Target, a transcriptional regulator (possibly a single domain of it): MLWYEIISEEERKTYIKRIEFHLRNWKNYKAAVLNLERRMEKEQKNGLAVKERNAEYRIDAEKRLYQFLLDSMETAVSELDELERKLVECRYIHNWSMGKCAMEIGYSEKTLFLMKKSLLDKLLVSLAAITNI

Starting nanobody (VHH): QVQLVESGGALVQPGGSLRLSCAASGFSLSTGYTRWYRQAPGKEREWVAGIAGSSGRTSYEDSVKGRFTISRDDARNTVYLQMNSLKPEDTAVYYCAKLVLGDIGYFKDYWGQGTQVTVSS

Predicted starting complex, target first:
């Protein structure tokens, strides 16, 4: 029995909302890692005068969090088929409405809704580790 | 320029060992999910193993569990596949791959050119 089959519908809806939030923020997480890398370089260049282990540790810890989220999503998407990936791109990366996604992909909205439901069921399993972050 | 380059493939006897390398340039293997695949003549490419970036979590296809180990060296930006107790069934071209979300919001898989592993008496 898959873990999402034993949780309440309310818990399931909450976990799906977190998954959707993470997918929508994929590009923001990538930007955050780049910004944190620049901040680390600045701290290391300034470290002769005031090199503080706590500042570098906090920057590294924050970067690792975003990297974990990115790792999880890349792993999950790597296992999707081409149509499922296109749905993630359209609906979550580009944040298009279901109507625009349907038009771009070439399906009815009803069909796309069913595909989205199936996709999110797969992601509940593959993204279980980030449903409460 | 983004590139993955596999190396380490060779002819070995059954029961032997090999270590494959997947070196990346143009992006980091310390994040995301790096995968090894293999393709034997006349067969579909099949997933073998994967390693998640910062966590280091690993996963394996059932037929290689206990024999193969995937690992990563962040300083060299390289992912390894240590293959022990090799069998003739492991004969294949081995590829490493990484999924990337491109700047304009589309997914792309990067693949190396492959390295040949032949297990034969």
């Amino acid at each position: 029995m898959l873990w999402y089959e034993i949780i309440s519908e309310e818990e399931r809806k909450t976990y799906i909302k977190r998954i959707e939030f993470h997918l929508r923020n994929w590009k923001n997480y990538k930007a955050a890692v780049l910004n944190l890398e620049r901040r680390m370089e600045k701290e290391q260049k300034n470290g002769l005068a005031v090199k503080e282990r706590n500042a570098e540790y906090r920057i590294d810890a924050e970067k690792r969090l975003y990297q974990f989220l990115l790792d999880s999503m890349e792993t999950a998407v790597s296992e999707l088929d081409e149509l499922e990936r296109k749905l993630v791109e359209c609906r979550y990366i580009h944040n298009w409405s279901m109507g625009k996604c349907a038009m771009e992909i070439g399906y009815s909205e009803k069909t796309l809704f069913l595909m989205k439901k199936s996709l999110l069921d797969k992601l509940l399993v593959s993204l279980a580790a980030i449903t409460n972050i | 320029q983004v590139q993955l380059v596999e190396s380490g493939g060779a002819l070995v006897q059954p029961g032997g060992s090999l270590r494959l390398s997947c070196a990346a340039s143009g992006f980091s293997l310390s994040t995301g999910y790096t995968r090894w695949y293999r393709q034997a003549p006349g067969k579909e490419r099949e997933w073998v193993a994967g390693i998640a970036g910062s966590s280091g979590r690993t996963s394996y296809e059932d037929s290689v569990k206990g024999r193969f180990t995937i690992s990563r060296d962040d300083a060299r930006n390289t992912v390894y596949l240590q293959m022990n107790s090799l069998k003739p069934e492991d004969t294949a071209v081995y590829y490493c791959a990484k999924l990337v979300l491109g700047d304009i919001g589309y997914f792309k898989d990067y693949w190396g050119q492959g390295t040949q592993v032949t297990v034969s008496s």

The site is largely helical. In the starting complex, binder Gly32 (CDR1) and Ser54 (CDR2) hydrogen-bond to target Asp71, while binder Tyr33 and Arg35 cover the patch at target Thr75 and Ser78. CDR3 lies over a mostly hydrophobic surface of target Trp26, Val77, Val88 and Ile93, bordered by Lys30, Arg85, Glu89 and His94. Numbering is sequential along each chain and follows no antibody scheme.

All structures and outcomes are computed, not measured, with binding judged by how a structure prediction model scores each variant's interface. Each round starts from the best design so far, the parent sequence.

## Round 1: positions 101 and 107

Changing Leu101 to Phe and Phe107 to Tyr in CDR3 is predicted to diminish binding sharply. In the parent, Leu101 rests on target Trp26 and Ile93, and Phe107 sits among Trp26, Val77, Val88 and Glu89. The variant cannot be placed reliably. Added bulk or the new hydroxyl may fit this surface poorly, but the changes cannot be separated.

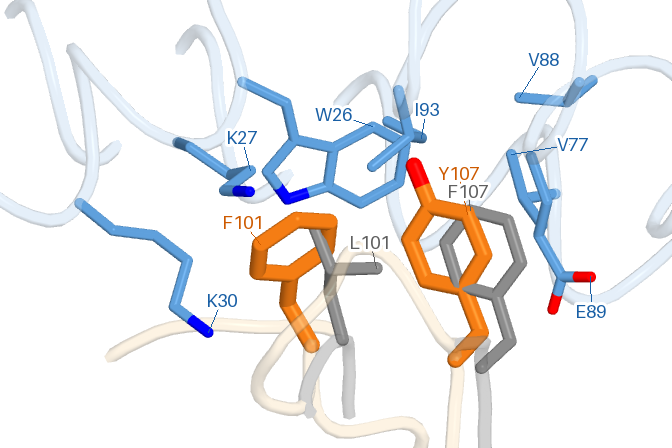
Leu101 to Phe and Phe107 to Tyr laid onto the parent's pose, with old side chains gray, new ones orange, and target residues, including Trp26, Val77 and Ile93, blue. The close-ups each come from a single predicted structure, whose polar contacts are dashed; the text counts only contacts that most of the models share.

## Round 2: position 35

With Arg35 to Ser in CDR1, the modelled interface deteriorates severely. Arginine lies against target Ser78, and the variant has no dependable binding geometry. Serine may be too short to supply that packing.

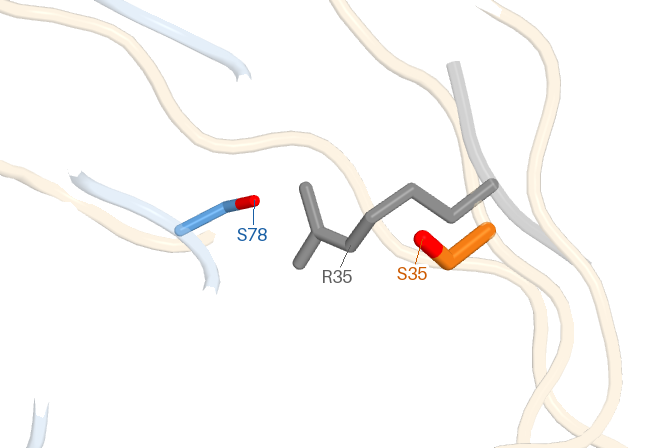
Arg35 to Ser beside target Ser78.

## Round 3: positions 107 and 108

Phe107 to Leu with Lys108 to Ile comes out about level in the prediction, and the parent sequence stays. Leu107 keeps the contact with target Trp26 and the backbone hydrogen bond to Glu89, and reaches Ile93 in place of Val77 and Val88. Neither residue at 108 contacts the target steadily. New contacts, from binder Tyr33 to target Glu74 and from binder Leu101 to target Lys27 and Lys30, may offset the lost ring.

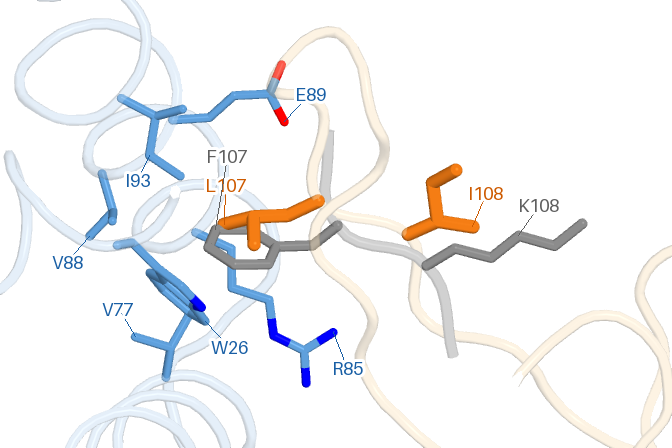
Phe107 to Leu and Lys108 to Ile, with target Trp26, Val77, Glu89 and Ile93.

## Round 4: position 105

Gly105 to Tyr in CDR3 is far inferior by the score. The parent's glycine makes a backbone hydrogen bond to target His94, while the variant finds no convincing placement. Glycine allows unusual backbone angles, which this version of the loop may need.

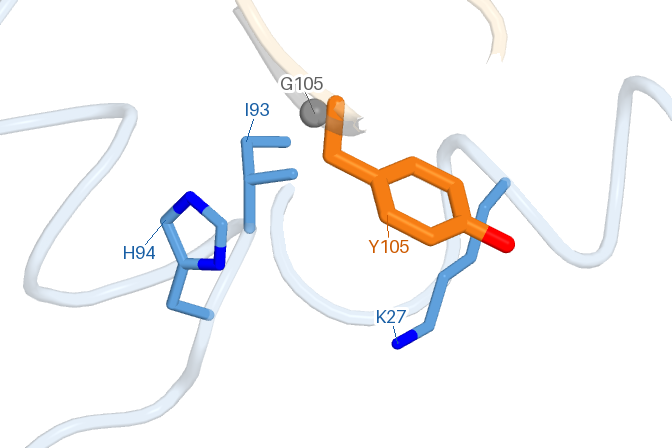
Gly105 to Tyr, with target Lys27, Ile93 and His94.

## Round 5: positions 57 and 107

Arg57 to Ala in CDR2, together with Phe107 to Tyr, is predicted to destabilize the complex greatly. Arg57 has no persistent target contact, and the variant's position is uncertain. Tyr107 is shared with round 1, which suggests that a hydroxyl is costly near target Val77 and Val88, though neither round isolates it.

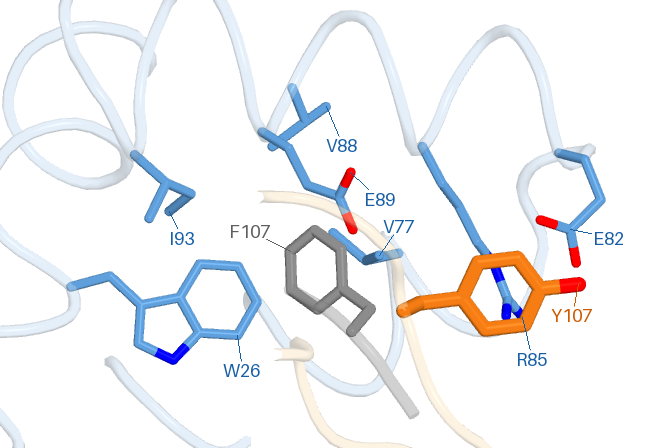
Phe107 to Tyr overlaid on the parent's pose, with target Trp26, Val77, Val88 and Glu89.

## Round 6: positions 35 and 54

The pair Arg35 to His and Ser54 to Leu comes out far behind in the prediction. Binder Ser54 hydrogen-bonds to target Asp71 through both backbone and side chain, and leucine has no hydroxyl to offer that carboxylate. Histidine also has less reach toward target Ser78 than arginine. Without a trustworthy model of the complex, either could be responsible.

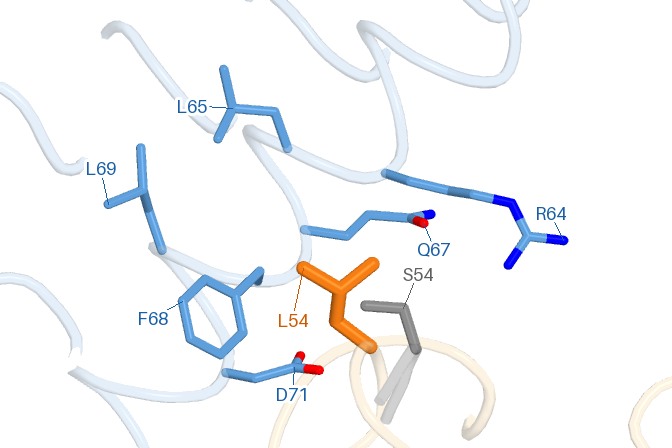
Ser54 to Leu overlaid on the parent's pose, with target Gln67, Phe68 and Asp71.

## Round 7: positions 104 and 108

Ile104 to Asp with Lys108 to Ile, both in CDR3, is predicted to boost binding, and this variant becomes the parent sequence. Residue 104 only grazes target His94 before and after, residue 108 still has no steady partner, and binder Lys98 loses its salt bridge to target Glu74. These contacts do not explain the gain. An effect on loop shape is possible, but neither change can take the credit alone.

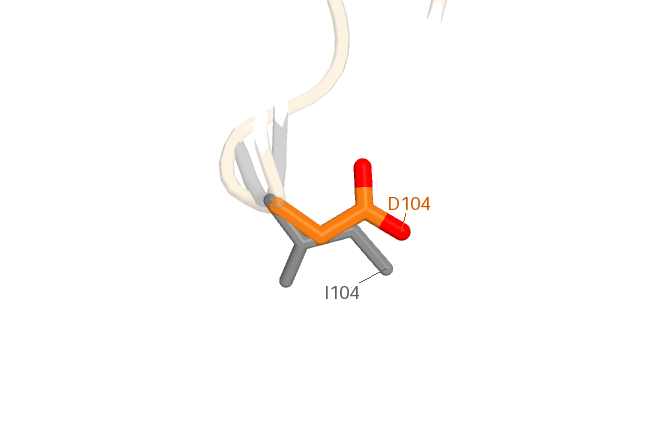
Ile104 to Asp, with no target residue near enough to draw.

## Round 8: position 107

Phe107 to Leu, now alone, is inferior to the new parent sequence by the score. Leucine again gives up target Val77 and Val88 and picks up Ile93. Gains elsewhere, including the return of the salt bridge from binder Lys98, do not compensate. The phenyl ring probably fills this hydrophobic space more completely, although the level result in round 3 suggests that the cost can be masked or depends on nearby residues.

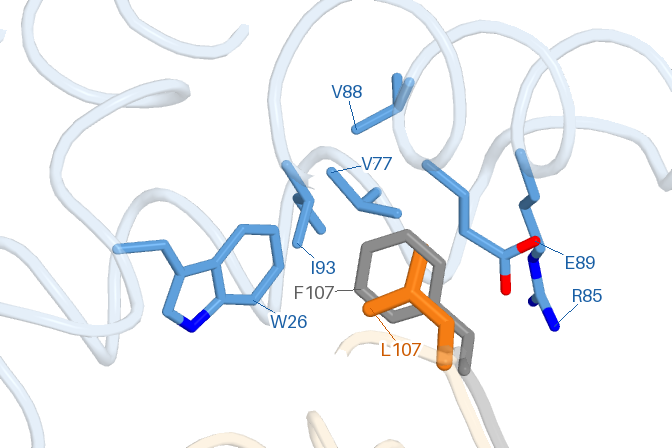
Phe107 to Leu among target Trp26, Val77, Val88 and Ile93.

## Round 9: positions 32 and 35

Changing Gly32 to Val and Arg35 to Tyr in CDR1 is predicted to diminish binding greatly. In the parent, Gly32 makes a backbone hydrogen bond to target Asp71, and Arg35 touches Ser78 while sitting near the like-charged target Arg85. Tyrosine would remove that repulsion, yet the variant cannot be docked with confidence. A branched side chain at 32 or a rigid ring at 35 may disturb the fit.

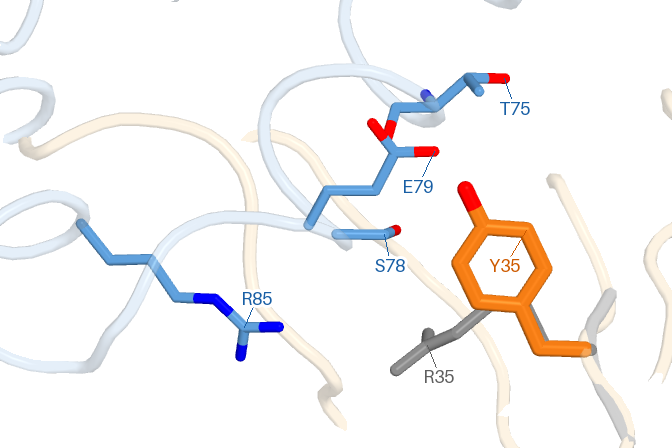
Arg35 to Tyr laid onto the parent's pose, with target Thr75, Ser78, Glu79 and Arg85.

## Round 10: position 105

Gly105 to Tyr, tried on the current parent sequence, leaves predicted binding about unchanged and is not kept. The backbone bond to target His94 survives, and the ring lies against target Lys27. The same change was very costly in round 4, so the loop carrying Asp104 and Ile108 appears more tolerant here.

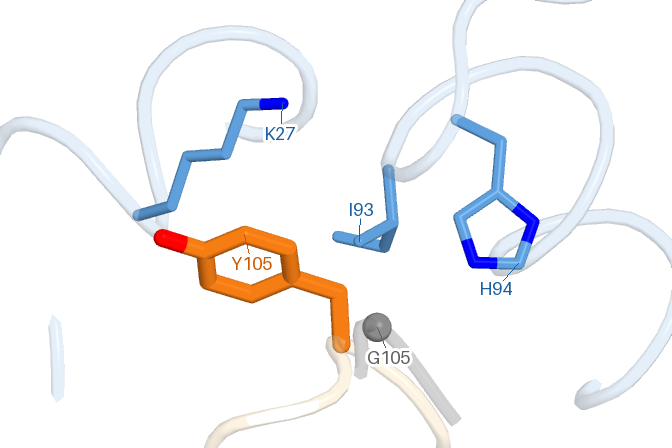
Gly105 to Tyr near target Lys27, Ile93 and His94.

## Round 11: position 33

With Tyr33 to Trp in CDR1, the modelled interface deteriorates. In this parent the tyrosine rests on target Thr75. Tryptophan covers Ser78 too, while binder Arg35 loses its own contact with that serine. The larger ring may displace the arginine, and new contacts from binder Gly53, Lys98 and Leu99 do not rescue the result.

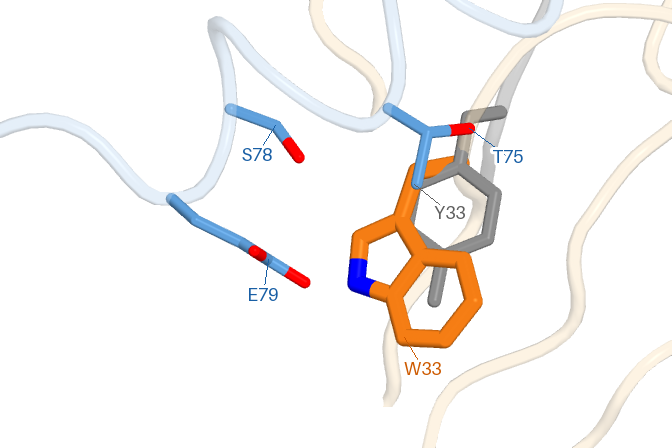
Tyr33 to Trp, with target Thr75, Ser78 and Glu79.

## Round 12: positions 106 and 107

Tyr106 to Met with Phe107 to Glu is predicted to destabilize the complex severely. The parent's Tyr106 leans on target Glu89 and His94, next to Phe107. Both rings are lost, and no reliable arrangement emerges. A carboxylate at 107 would face hydrophobic residues and the acidic Glu89, a likely penalty, though the methionine may contribute.

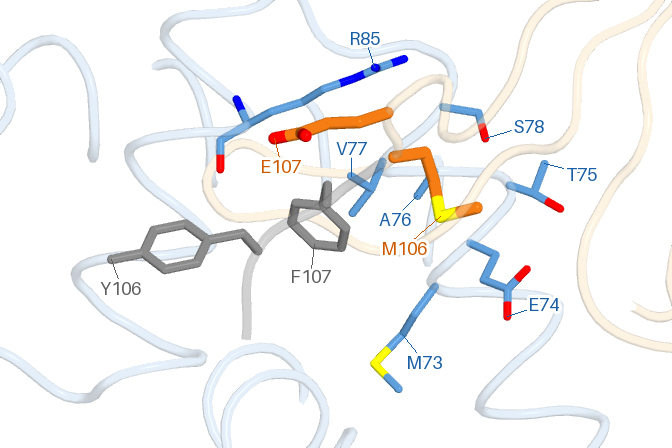
Tyr106 to Met and Phe107 to Glu overlaid on the parent's pose, with target Glu74, Val77, Ser78 and Arg85.

## Round 13: position 32

Gly32 to Tyr comes out far behind in the prediction. Glycine brings CDR1 close enough for a backbone bond to target Asp71, and the variant has no well-defined placement. There is probably little room for a side chain here, a reading that also fits the valine in round 9.

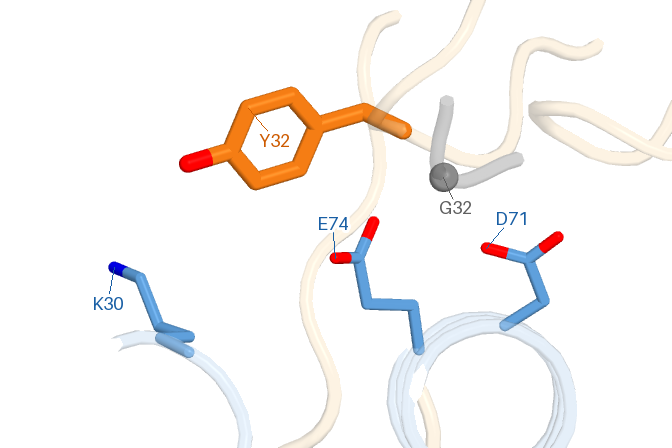
Gly32 to Tyr laid onto the parent's pose, with target Lys30, Asp71 and Glu74.

## Round 14: positions 104 and 107

Asp104 to Ile with Phe107 to Asn is far inferior by the score. The first change reverses part of round 7 at the edge of target His94. The second puts a small polar amide where the ring met target Trp26, Val77 and Val88. Lost hydrophobic packing is a plausible cause, but the complex is too uncertain to inspect and the reversion may also matter.

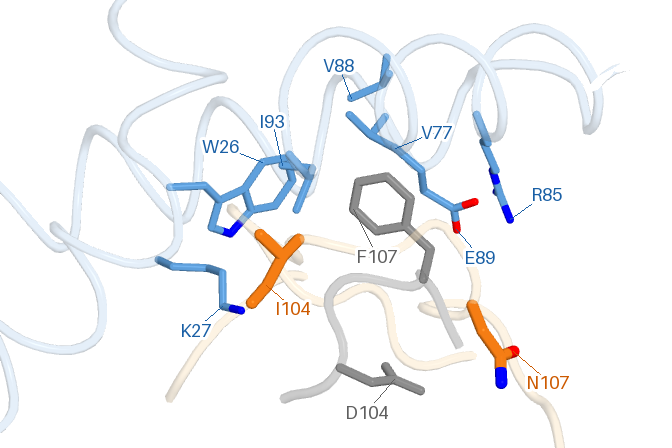
Asp104 to Ile and Phe107 to Asn overlaid on the parent's pose, with target Trp26, Val77, Val88 and Glu89.

## Round 15: positions 106 and 107

Changing Tyr106 to Arg and Phe107 to Val is predicted to diminish binding. Arg106 forms a salt bridge with target Glu89, but leaves His94 and approaches the positive target Lys86. Val107 retains target Trp26 and Glu89 without reaching Val77 or Val88, and binder Gly105 loses its bond to His94. The new charge pair apparently cannot make up for these costs.

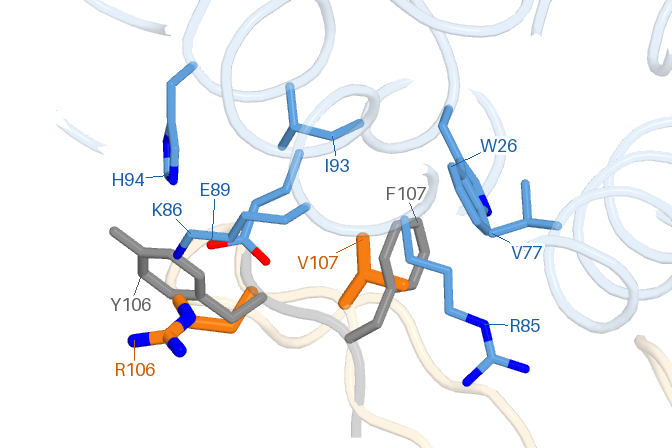
Tyr106 to Arg and Phe107 to Val, with target Trp26, Lys86, Glu89 and His94.

## Round 16: position 52

With Ala52 to Ile in CDR2, the modelled interface improves, and the change joins the parent sequence. Alanine makes no lasting target contact, whereas isoleucine reaches target Asp71 and Thr75. Binder Tyr33 also regains contact with target Ser78. The larger aliphatic side chain seems to fill a gap against the helix while sparing the hydrogen bonds to Asp71.

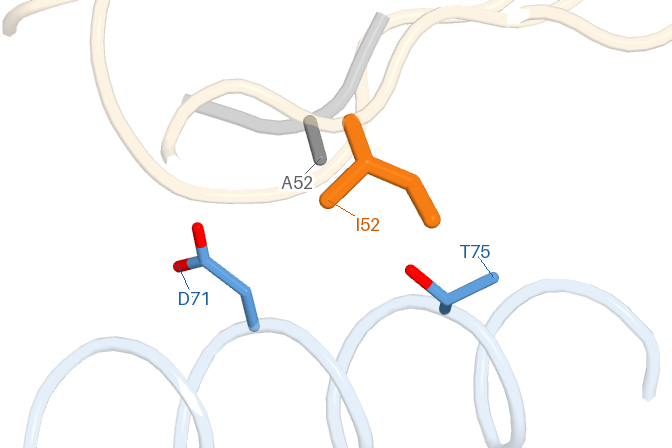
Ala52 to Ile beside target Asp71 and Thr75.

## Round 17: positions 33 and 98

Tyr33 to Lys in CDR1 with Lys98 to His in CDR3 comes out far behind in the prediction. Lys33 only brushes target Thr75 and Ser78, and His98 loses the marginal contact with target Glu74. Binder Thr31, Gly32 and Arg35 also lose their contacts with target Gln67, Asp71 and Ser78, respectively. This suggests that the tyrosine ring helps seat CDR1, although its effect is not isolated.

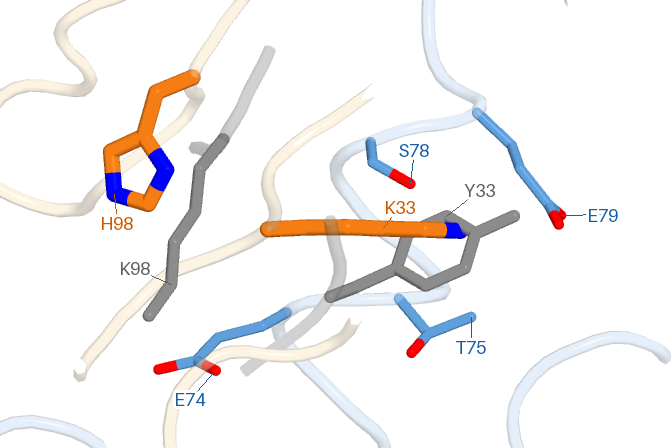
Tyr33 to Lys and Lys98 to His, with target Glu74, Thr75, Ser78 and Glu79.

## The resulting design

The best of the series is the round 16 variant, carrying Ala52 to Ile, Ile104 to Asp and Lys108 to Ile. It is far superior to the start by the score, and its interface is predicted with confidence.

Final sequence: QVQLVESGGALVQPGGSLRLSCAASGFSLSTGYTRWYRQAPGKEREWVAGIIGSSGRTSYEDSVKGRFTISRDDARNTVYLQMNSLKPEDTAVYYCAKLVLGDDGYFIDYWGQGTQVTVSS

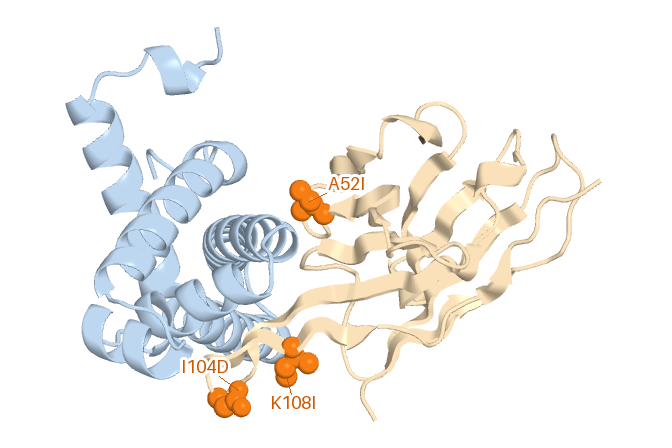
The whole final complex, with the target pale blue, the binder pale orange, and side chains that differ from the start as orange spheres.

## What the predictions favor

In CDR3, the predictions favor hydrophobic side chains: Phe107 against target Trp26, Val77 and Val88, Leu101 against Trp26 and Ile93, and Leu99 against Val77 and Arg85. Around them, binder Tyr106 covers target Glu89 and His94, binder Asp109 pairs with target Arg85, and backbone hydrogen bonds reach target Lys30, Glu89 and His94. Binder Asp104 and Ile108 are favored together despite little direct contact. With them in place, position 105 accepts glycine or tyrosine.

Along the target helix from Gln67 to Ser78, the preferred binder residues are glycine at 32 and a small hydrogen-bonding serine at 54 for Asp71, tyrosine at 33 and arginine at 35 for the Thr75 and Ser78 patch, and a space-filling isoleucine at 52.

The predictions argue against bulk at 32, tryptophan at 33, and replacing Arg35. They also disfavor smaller or more polar residues at 107, though most of that evidence comes from paired changes. Extra contacts or a new salt bridge do not by themselves improve predicted binding, especially when existing packing is lost.